The binder covers a mostly helical face of Cmr5, a CRISPR type III-B/RAMP module-associated protein from an Acidobacteriota bacterium. This surface mixes exposed hydrophobic side chains with polar amides and has a cluster of basic residues along one edge. The binder has 77 residues and three helices. Every structure and binding effect here is computed, and none is measured.

Target sequence: MRNLAQKRARFALECVQEANRDLNETELEKFSSFAAGSPSVILQNGFGQALVFWLSKGKSRHLKVYDALGKWLKEQGFLKAFNADRRVELIEELCEMDQRKYLAAQKESLAFLEWYKRFANSNLGG

Starting binder: MDFEEFLEEFRKFFEKFGSGGSDDDEDDEEEMKKFSKKFKKVTSKEDLEDVFKFLRVAVKILRRILKKKKKERKKKQ

Folding the sequences together gives this model.
């Protein structure tokens, strides 16, 4: 069984590869730049606040990062479910967490995004 | 302003995002900074009681916005 760090990196790579398949060249340039700054948005503004903002903006770059986090957090047991047709349910689950779980989900999301942003800005994601 | 006034102001803010279809959001970080600055004036991002109140309001607003966007996408298809 892979350790958590290996699972996190592999999952992030797969999500970036999906984005590279789904987005056209212009969208990919915006995506790579947005992904690079995504951990800082969480740190400066708050975890749930960042997710609300990204979902409200709703461009492909925002939704790719949002969905990658949703899928990963579900994989790690922080969320009961994640479905891109019902994205707002992620934020609803956050409201239902206790403080320890919310902060742990934030920490895990930041760790995930460090790999995600690296792959999004490298040839390995392509 | 108090937190309840902040929540109403942010309802208007998110409704603007939902109605704006422009792809000129090079100011994403600037808009997020303005939002965060206003949030920090009335509470702390570490105050989870207030954060959760904000998130619950945001859920209601986002449901309305996203339902509207989904309906518009189907109309174009």
């Amino acid at each position: 069984m892979r350790n958590l760090a290996q699972k996190r990196a592999r999952f992030a790579l797969e999500c970036v590869q999906e984005a590279n398949r789904d987005l056209n060249e212009t969208e990919l340039e915006k995506f790579s730049s947005f992904a690079a700054g995504s951990p800082s948005v969480i740190l400066q503004n708050g975890f749930g606040q960042a997710l609300v903002f990204w979902l409200s903006k709703g461009k492909s770059r925002h939704l790719k990062v949002y969905d990658a986090l949703g899928k990963w957090l579900k994989e790690q047991g922080f969320l009961k479910a994640f479905n891109a047709d019902r994205r707002v349910e992620l934020i609803e689950e956050l409201c239902e967490m206790d403080q320890r779980k919310y902060l742990a989900a934030q920490k895990e999301s930041l760790a995930f995004l460090e790999w995600y942003k690296r792959f999004a800005n490298s040839n390995l994601g392509g | 302003m108090d937190f309840e006034e902040f929540l109403e102001e942010f309802r208007k803010f998110f409704e603007k995002f939902g109605s704006g279809g422009s792809d000129d959001d090079e100011d994403d970080e600037e808009e997020m900074k303005k939002f965060s600055k206003k949030f920090k004036k009335v509470t702390s991002k570490e105050d989870l009681e207030d954060v959760f109140k904000f998130l619950r309001v945001a859920v209601k607003i986002l449901r309305r916005i996203l339902k509207k966007k989904k309906k518009e996408r189907k109309k174009k298809q």

Each step alters the parent sequence, meaning the best binder so far, and is compared with it.

Step 1 makes F17E and F54Q. F17, in helix 1, rests against target F53, S56 and K57, while F54, in helix 3, meets target Q49 and V52. The model expects binding to fall. Neither new residue keeps a lasting contact. Both swap an aromatic ring for a polar group, probably uncovering nonpolar surface, though their effects cannot be separated.

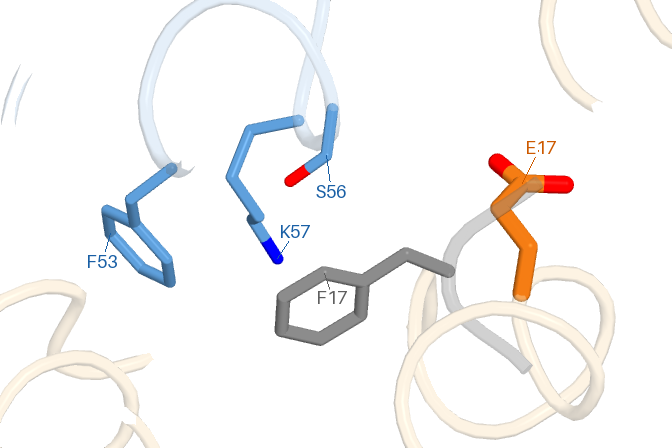
F17E beside target F53, S56 and K57, with the old side chain gray, the new one orange and target residues blue. These views use one predicted model apiece and draw its polar contacts as dashes; the text follows the consensus of the predictions, so the two can differ.

Step 2 makes V59A in helix 3, where valine touches target V88, I91 and E92. The change spares predicted affinity. Alanine only grazes those residues, so the valine's packing seems dispensable. A tie leaves the parent sequence in place.

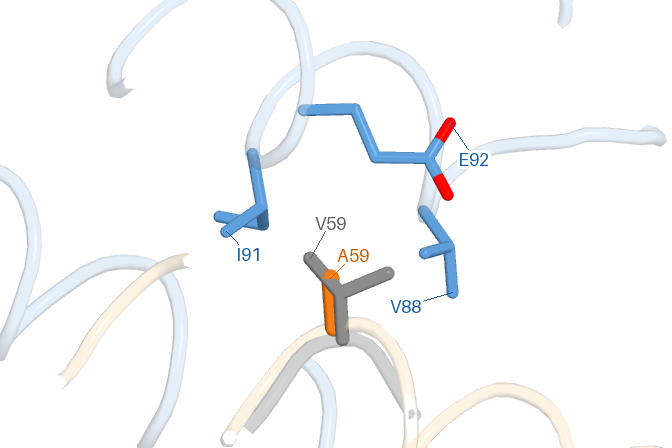
V59A with target V88, I91 and E92.

Step 3 makes M32N in helix 2, where methionine lies across target N45, Q49 and F53. Predicted affinity goes down. Asparagine touches target V41 and hydrogen-bonds to Q44 and N45, but leaves Q49 and F53. The new polar bonds apparently do not repay the loss of methionine's long, flexible nonpolar chain.

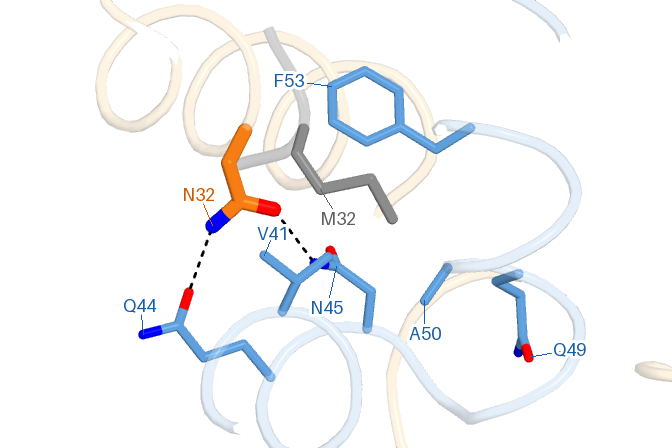
M32N with target V41, Q44, N45, Q49, A50 and F53.

Step 4 pairs D25E with V51A. D25, in helix 2, forms a salt bridge with target R61, and V51, in helix 3, sits against target Q49. Modelled target engagement is greatly reduced. Glutamate keeps the charge but loses the bridge, and alanine hardly reaches Q49. Misplaced charge, lost packing or both could be responsible.

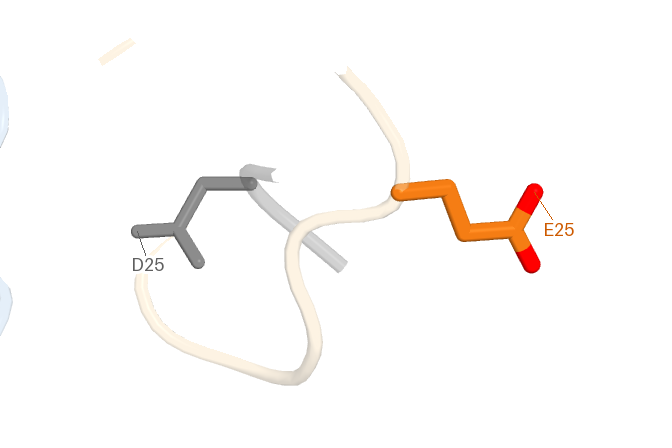
D25E with the old binder laid onto the new pose and no target residue near enough to draw.

Step 5 makes S22E in the first loop, where the serine has a backbone hydrogen bond with target K59. The complex shows essentially unchanged predicted binding. Glutamate only brushes K59, suggesting that the bond matters little and that an acid near a lysine need not help.

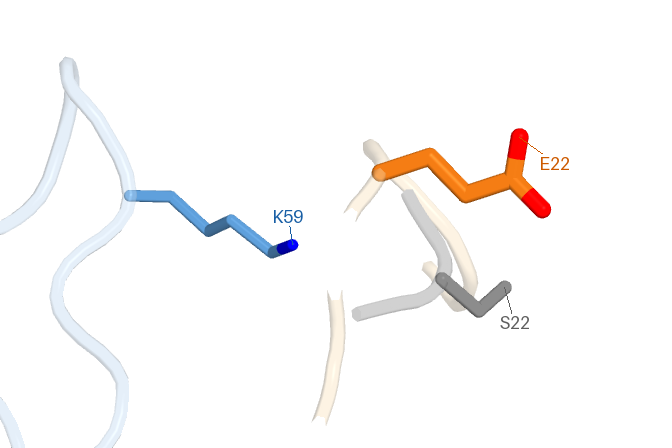
S22E near target K59, with the old binder laid onto the new pose.

Step 6 makes K33E in helix 2, where lysine just skims target N45. In the prediction, complex formation seems unaffected. Glutamate makes no persistent contact, and the position is probably too exposed for its charge to matter.

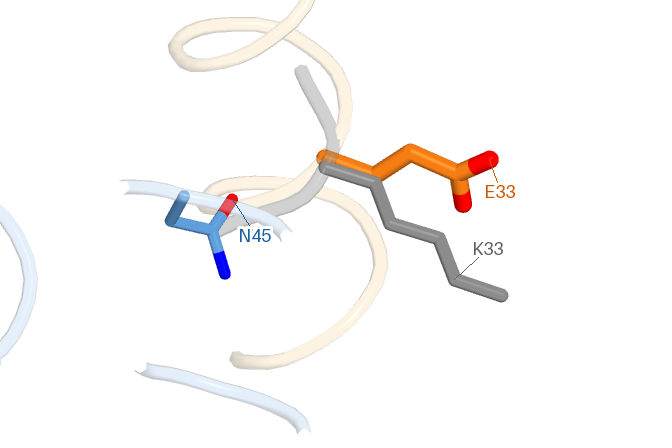
K33E with target N45.

Step 7 makes R63H in helix 3. Arginine leans on target V88 and forms a salt bridge with E92. The model expects binding to hold. Histidine keeps the V88 contact and hydrogen-bonds to E92, so a polar partner seems to serve as well as a full charge.

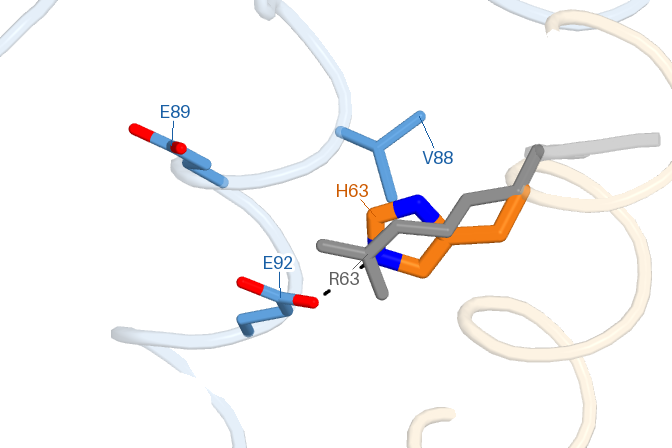
R63H with target V88, E89 and E92.

Step 8 combines D28P and V59L. D28, in helix 2, forms salt bridges with target K57 and R61 and a hydrogen bond with H62, while V59 touches target V88, I91 and E92. The pair compromises predicted affinity. Proline gives up those polar bonds, and leucine retains I91 and E92 but leaves V88. Lost charge pairing or a disturbed helix could explain the decline, as could crowding by leucine.

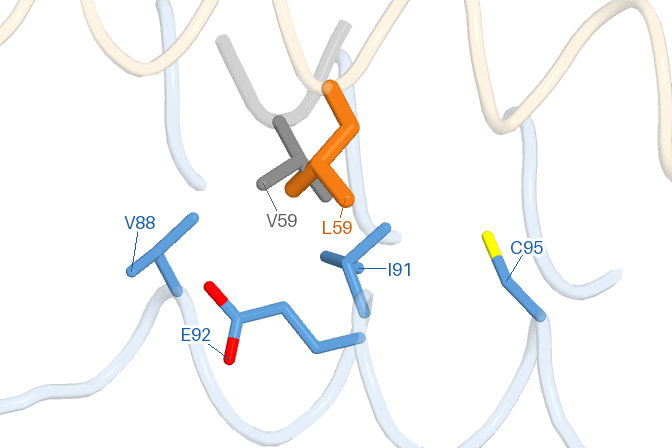
V59L with target V88, I91, E92 and C95.

Step 9 makes L55V and R56K in helix 3. Binder L55 nestles against target G48, I91 and C95, and R56 also touches C95. Predicted affinity goes down sharply. Both new residues still meet C95, but valine loses G48 and I91, and binder F54 and L62 come away from target V52. The shorter valine may let the helix seat poorly, although the lysine's share is unknown.

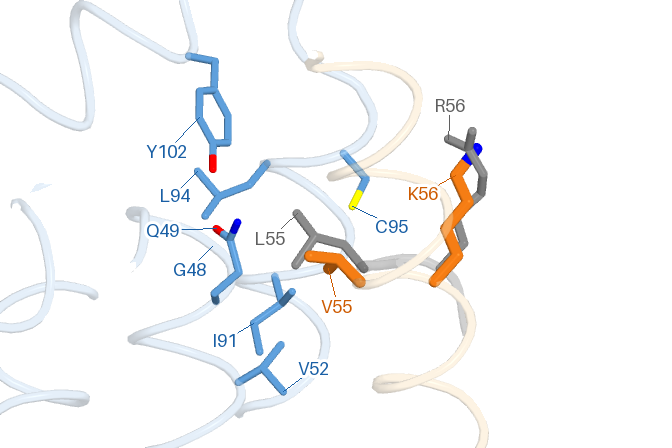
L55V and R56K with target G48, Q49, V52, I91, L94, C95 and Y102.

Step 10 makes L48Y in the loop before helix 3, where leucine contacts target Q99 and Y102. Modelled target engagement improves. Tyrosine keeps both partners and extends to target L103, so its broad ring probably covers this patch more fully. The gain comes even as binder D28 loses its bonds to target R61 and H62. The L48Y variant becomes the parent sequence.

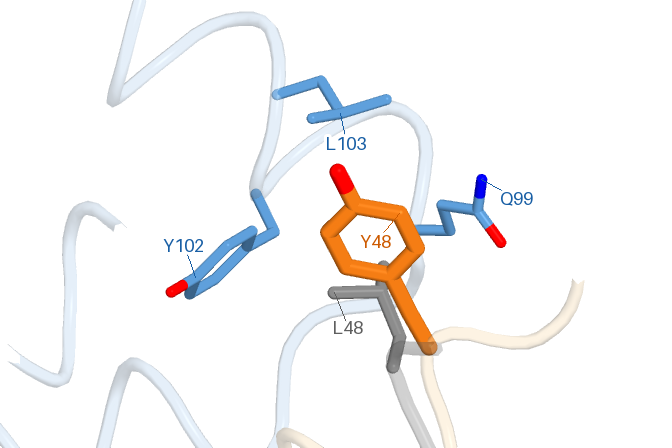
L48Y with target Q99, Y102 and L103.

Step 11 combines M32F and F52M. In this parent sequence, M32 touches target V41 and F53, and F52, in helix 3, lies against target Y102. The complex shows impaired predicted binding. F32 meets target N45, Q49 and F53, and M52 meets C95 and Y102, while binder Y48 slips off target L103. Exchanging rigid and flexible side chains may spoil the fit, but neither change is isolated.

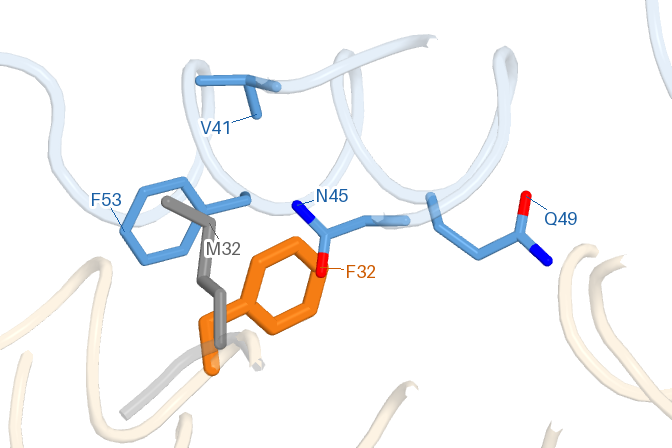
M32F with target V41, N45, Q49 and F53.

Step 12 makes F17L and F35L. F17 currently touches target F53 and K57, and F35, in helix 2, also touches F53. The pair is predicted to favor complex formation. L17 contacts target F53, S56 and K57, while L35 has no lasting partner. Binder D25 gains a salt bridge with target K57 and a hydrogen bond with H62. Smaller hydrophobic residues may ease crowding around F53 and let the acidic stretch settle, though neither change can take the credit alone. Both join L48Y in the parent sequence.

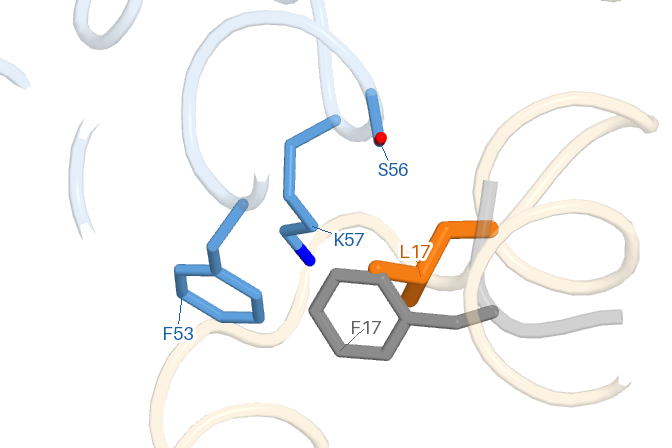
F17L with target F53, S56 and K57.

Step 13 makes K12N in helix 1 and E72A in helix 3, where neither original residue stays in touch with the target. The model expects binding to hold. The replacements also stay clear of the interface, which likely explains the tie.

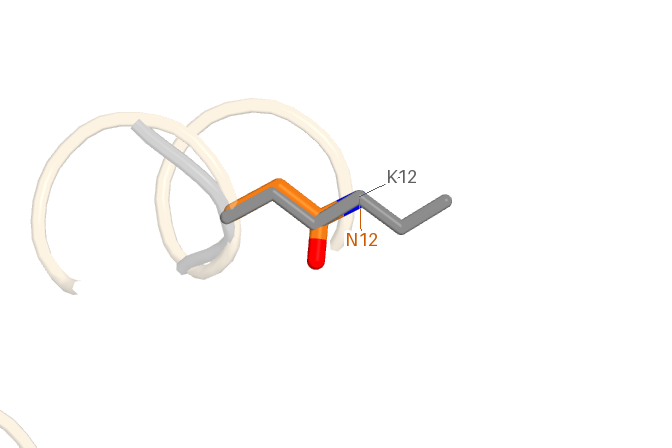
K12N, with no target residue near enough to draw.

Step 14 makes V51W, at a valine that now only grazes target Q49 and Y102. The change severely compromises predicted affinity. Tryptophan makes equally faint contacts, while binder E46 and Y48 lose their backbone hydrogen bonds with target Q99, and Y48 leaves Y102. The bulky ring probably displaces the neighboring loop. Alanine was also part of a large predicted loss, so this site may need roughly valine's size.

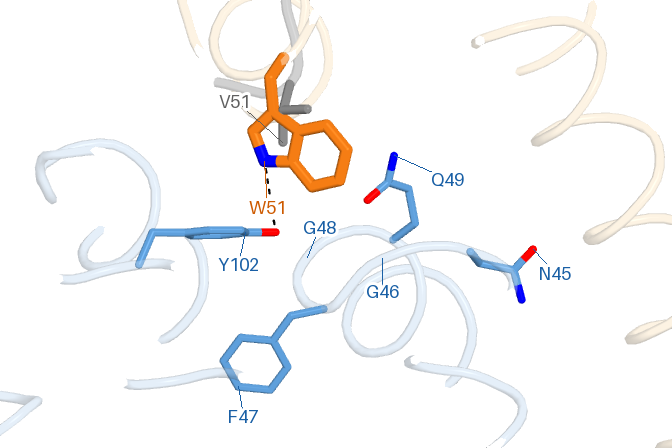
V51W with target N45, G46, F47, G48, Q49 and Y102.

Step 15 makes A58P in the middle of helix 3, where alanine faces target V52. Predicted affinity goes down steeply. Proline still touches V52, but binder L17 loses target K57 and binder E46 loses its bond to target Q99. Proline lacks the amide hydrogen needed for helical bonding and probably distorts the helix.

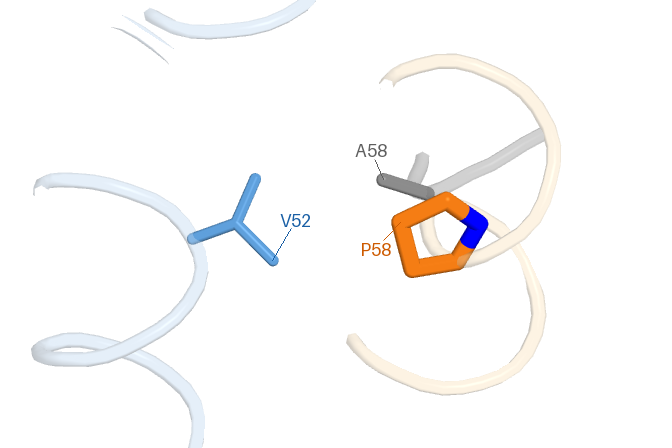
A58P with target V52.

Step 16 pairs D47E with A58Y. D47, in the loop before helix 3, lightly touches target Q99, and A58 sits against target V52. Modelled target engagement is much reduced. E47 makes no stable contact. Y58 presses against and hydrogen-bonds to target V52 and S56, yet binder E46 and Y48 lose their backbone bonds with target Q99. Tyrosine may wedge the helix away, which, together with the proline result, suggests a tight site suited to alanine. A contribution from D47E remains possible.

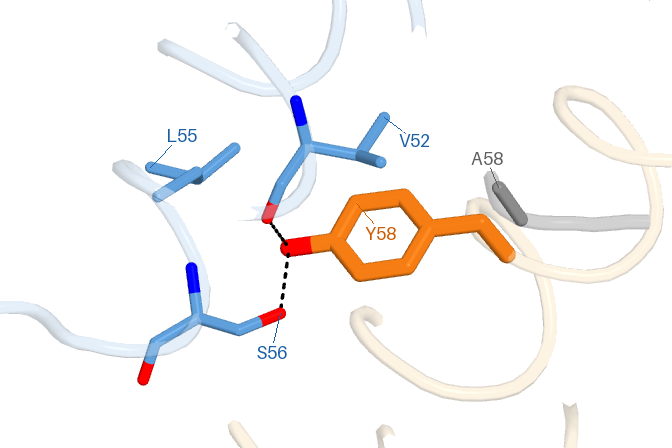
A58Y with target V52, L55 and S56.

Step 17 tries K33E in the current parent sequence, where lysine rests against target Q44. The complex shows about the same predicted binding. Glutamate keeps that contact, again suggesting that charge here is unimportant.

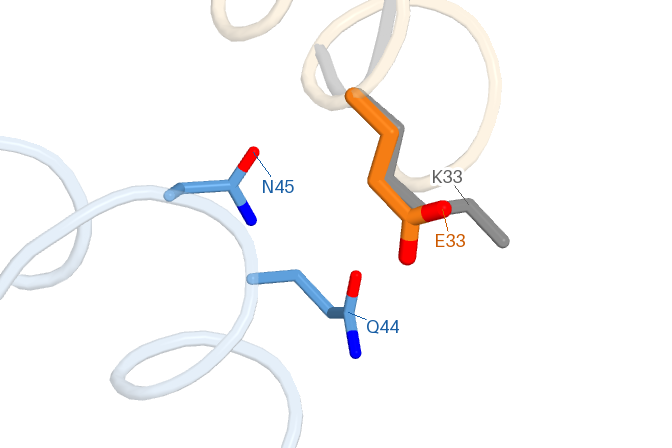
K33E with target Q44 and N45.

Step 18 makes D23S in the first loop, where the aspartate has a backbone hydrogen bond with target R61. In the prediction, complex formation seems unaffected. Serine holds no lasting contact, so this bond appears expendable.

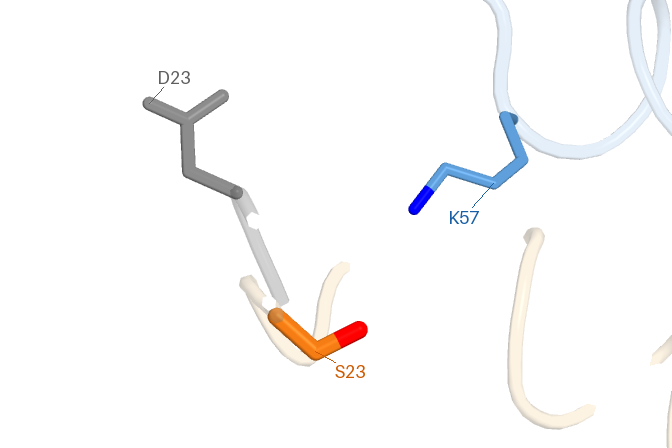
D23S near target K57, with the old binder laid onto the new pose.

The best design carries F17L, F35L and L48Y. It is predicted to bind far better than the starting binder, and its modelled interface is confident.

Final binder: MDFEEFLEEFRKFFEKLGSGGSDDDEDDEEEMKKLSKKFKKVTSKEDYEDVFKFLRVAVKILRRILKKKKKERKKKQ

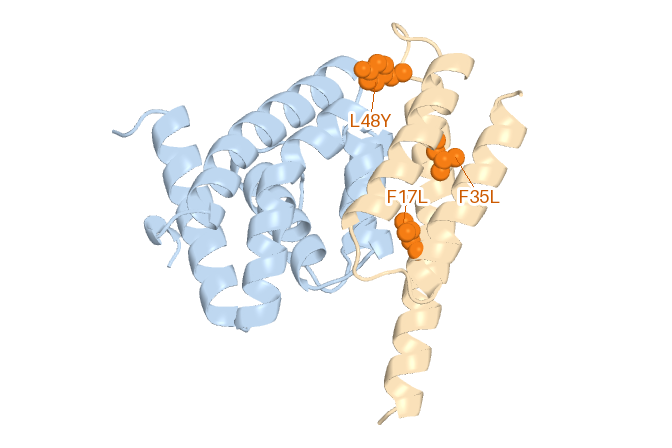
The final complex, with the target pale blue, the binder pale orange and side chains that differ from the start as orange spheres.

Against this target, the predictions favor a close, largely hydrophobic fit along binder helix 3. That means valine at 51, leucine at 55 reaching target G48 and I91, and a small alanine at 58 against target V52, with the aromatic F52 and F54 retained. In the preceding loop, they favor tyrosine at 48 across target Q99, Y102 and L103, with the backbone bonds to Q99 intact. Around target F53, they favor methionine at 32 and leucines at 17 and 35, the leucines tested only together. Binder D25 and D28 supply acids for the basic edge at target K57 and R61, though their individual worth is untested.

Binder positions 12, 22, 23, 33, 63 and 72 tolerate the changes tried, and 59 accepts alanine. The predictions argue against bulky rings at 51 or 58, proline within the contacting helices, a shorter side chain at 55, and polar replacements at 17, 32 or 54, with several of these lessons resting on paired changes. New hydrogen bonds bring no predicted benefit when they come at the cost of the surrounding fit.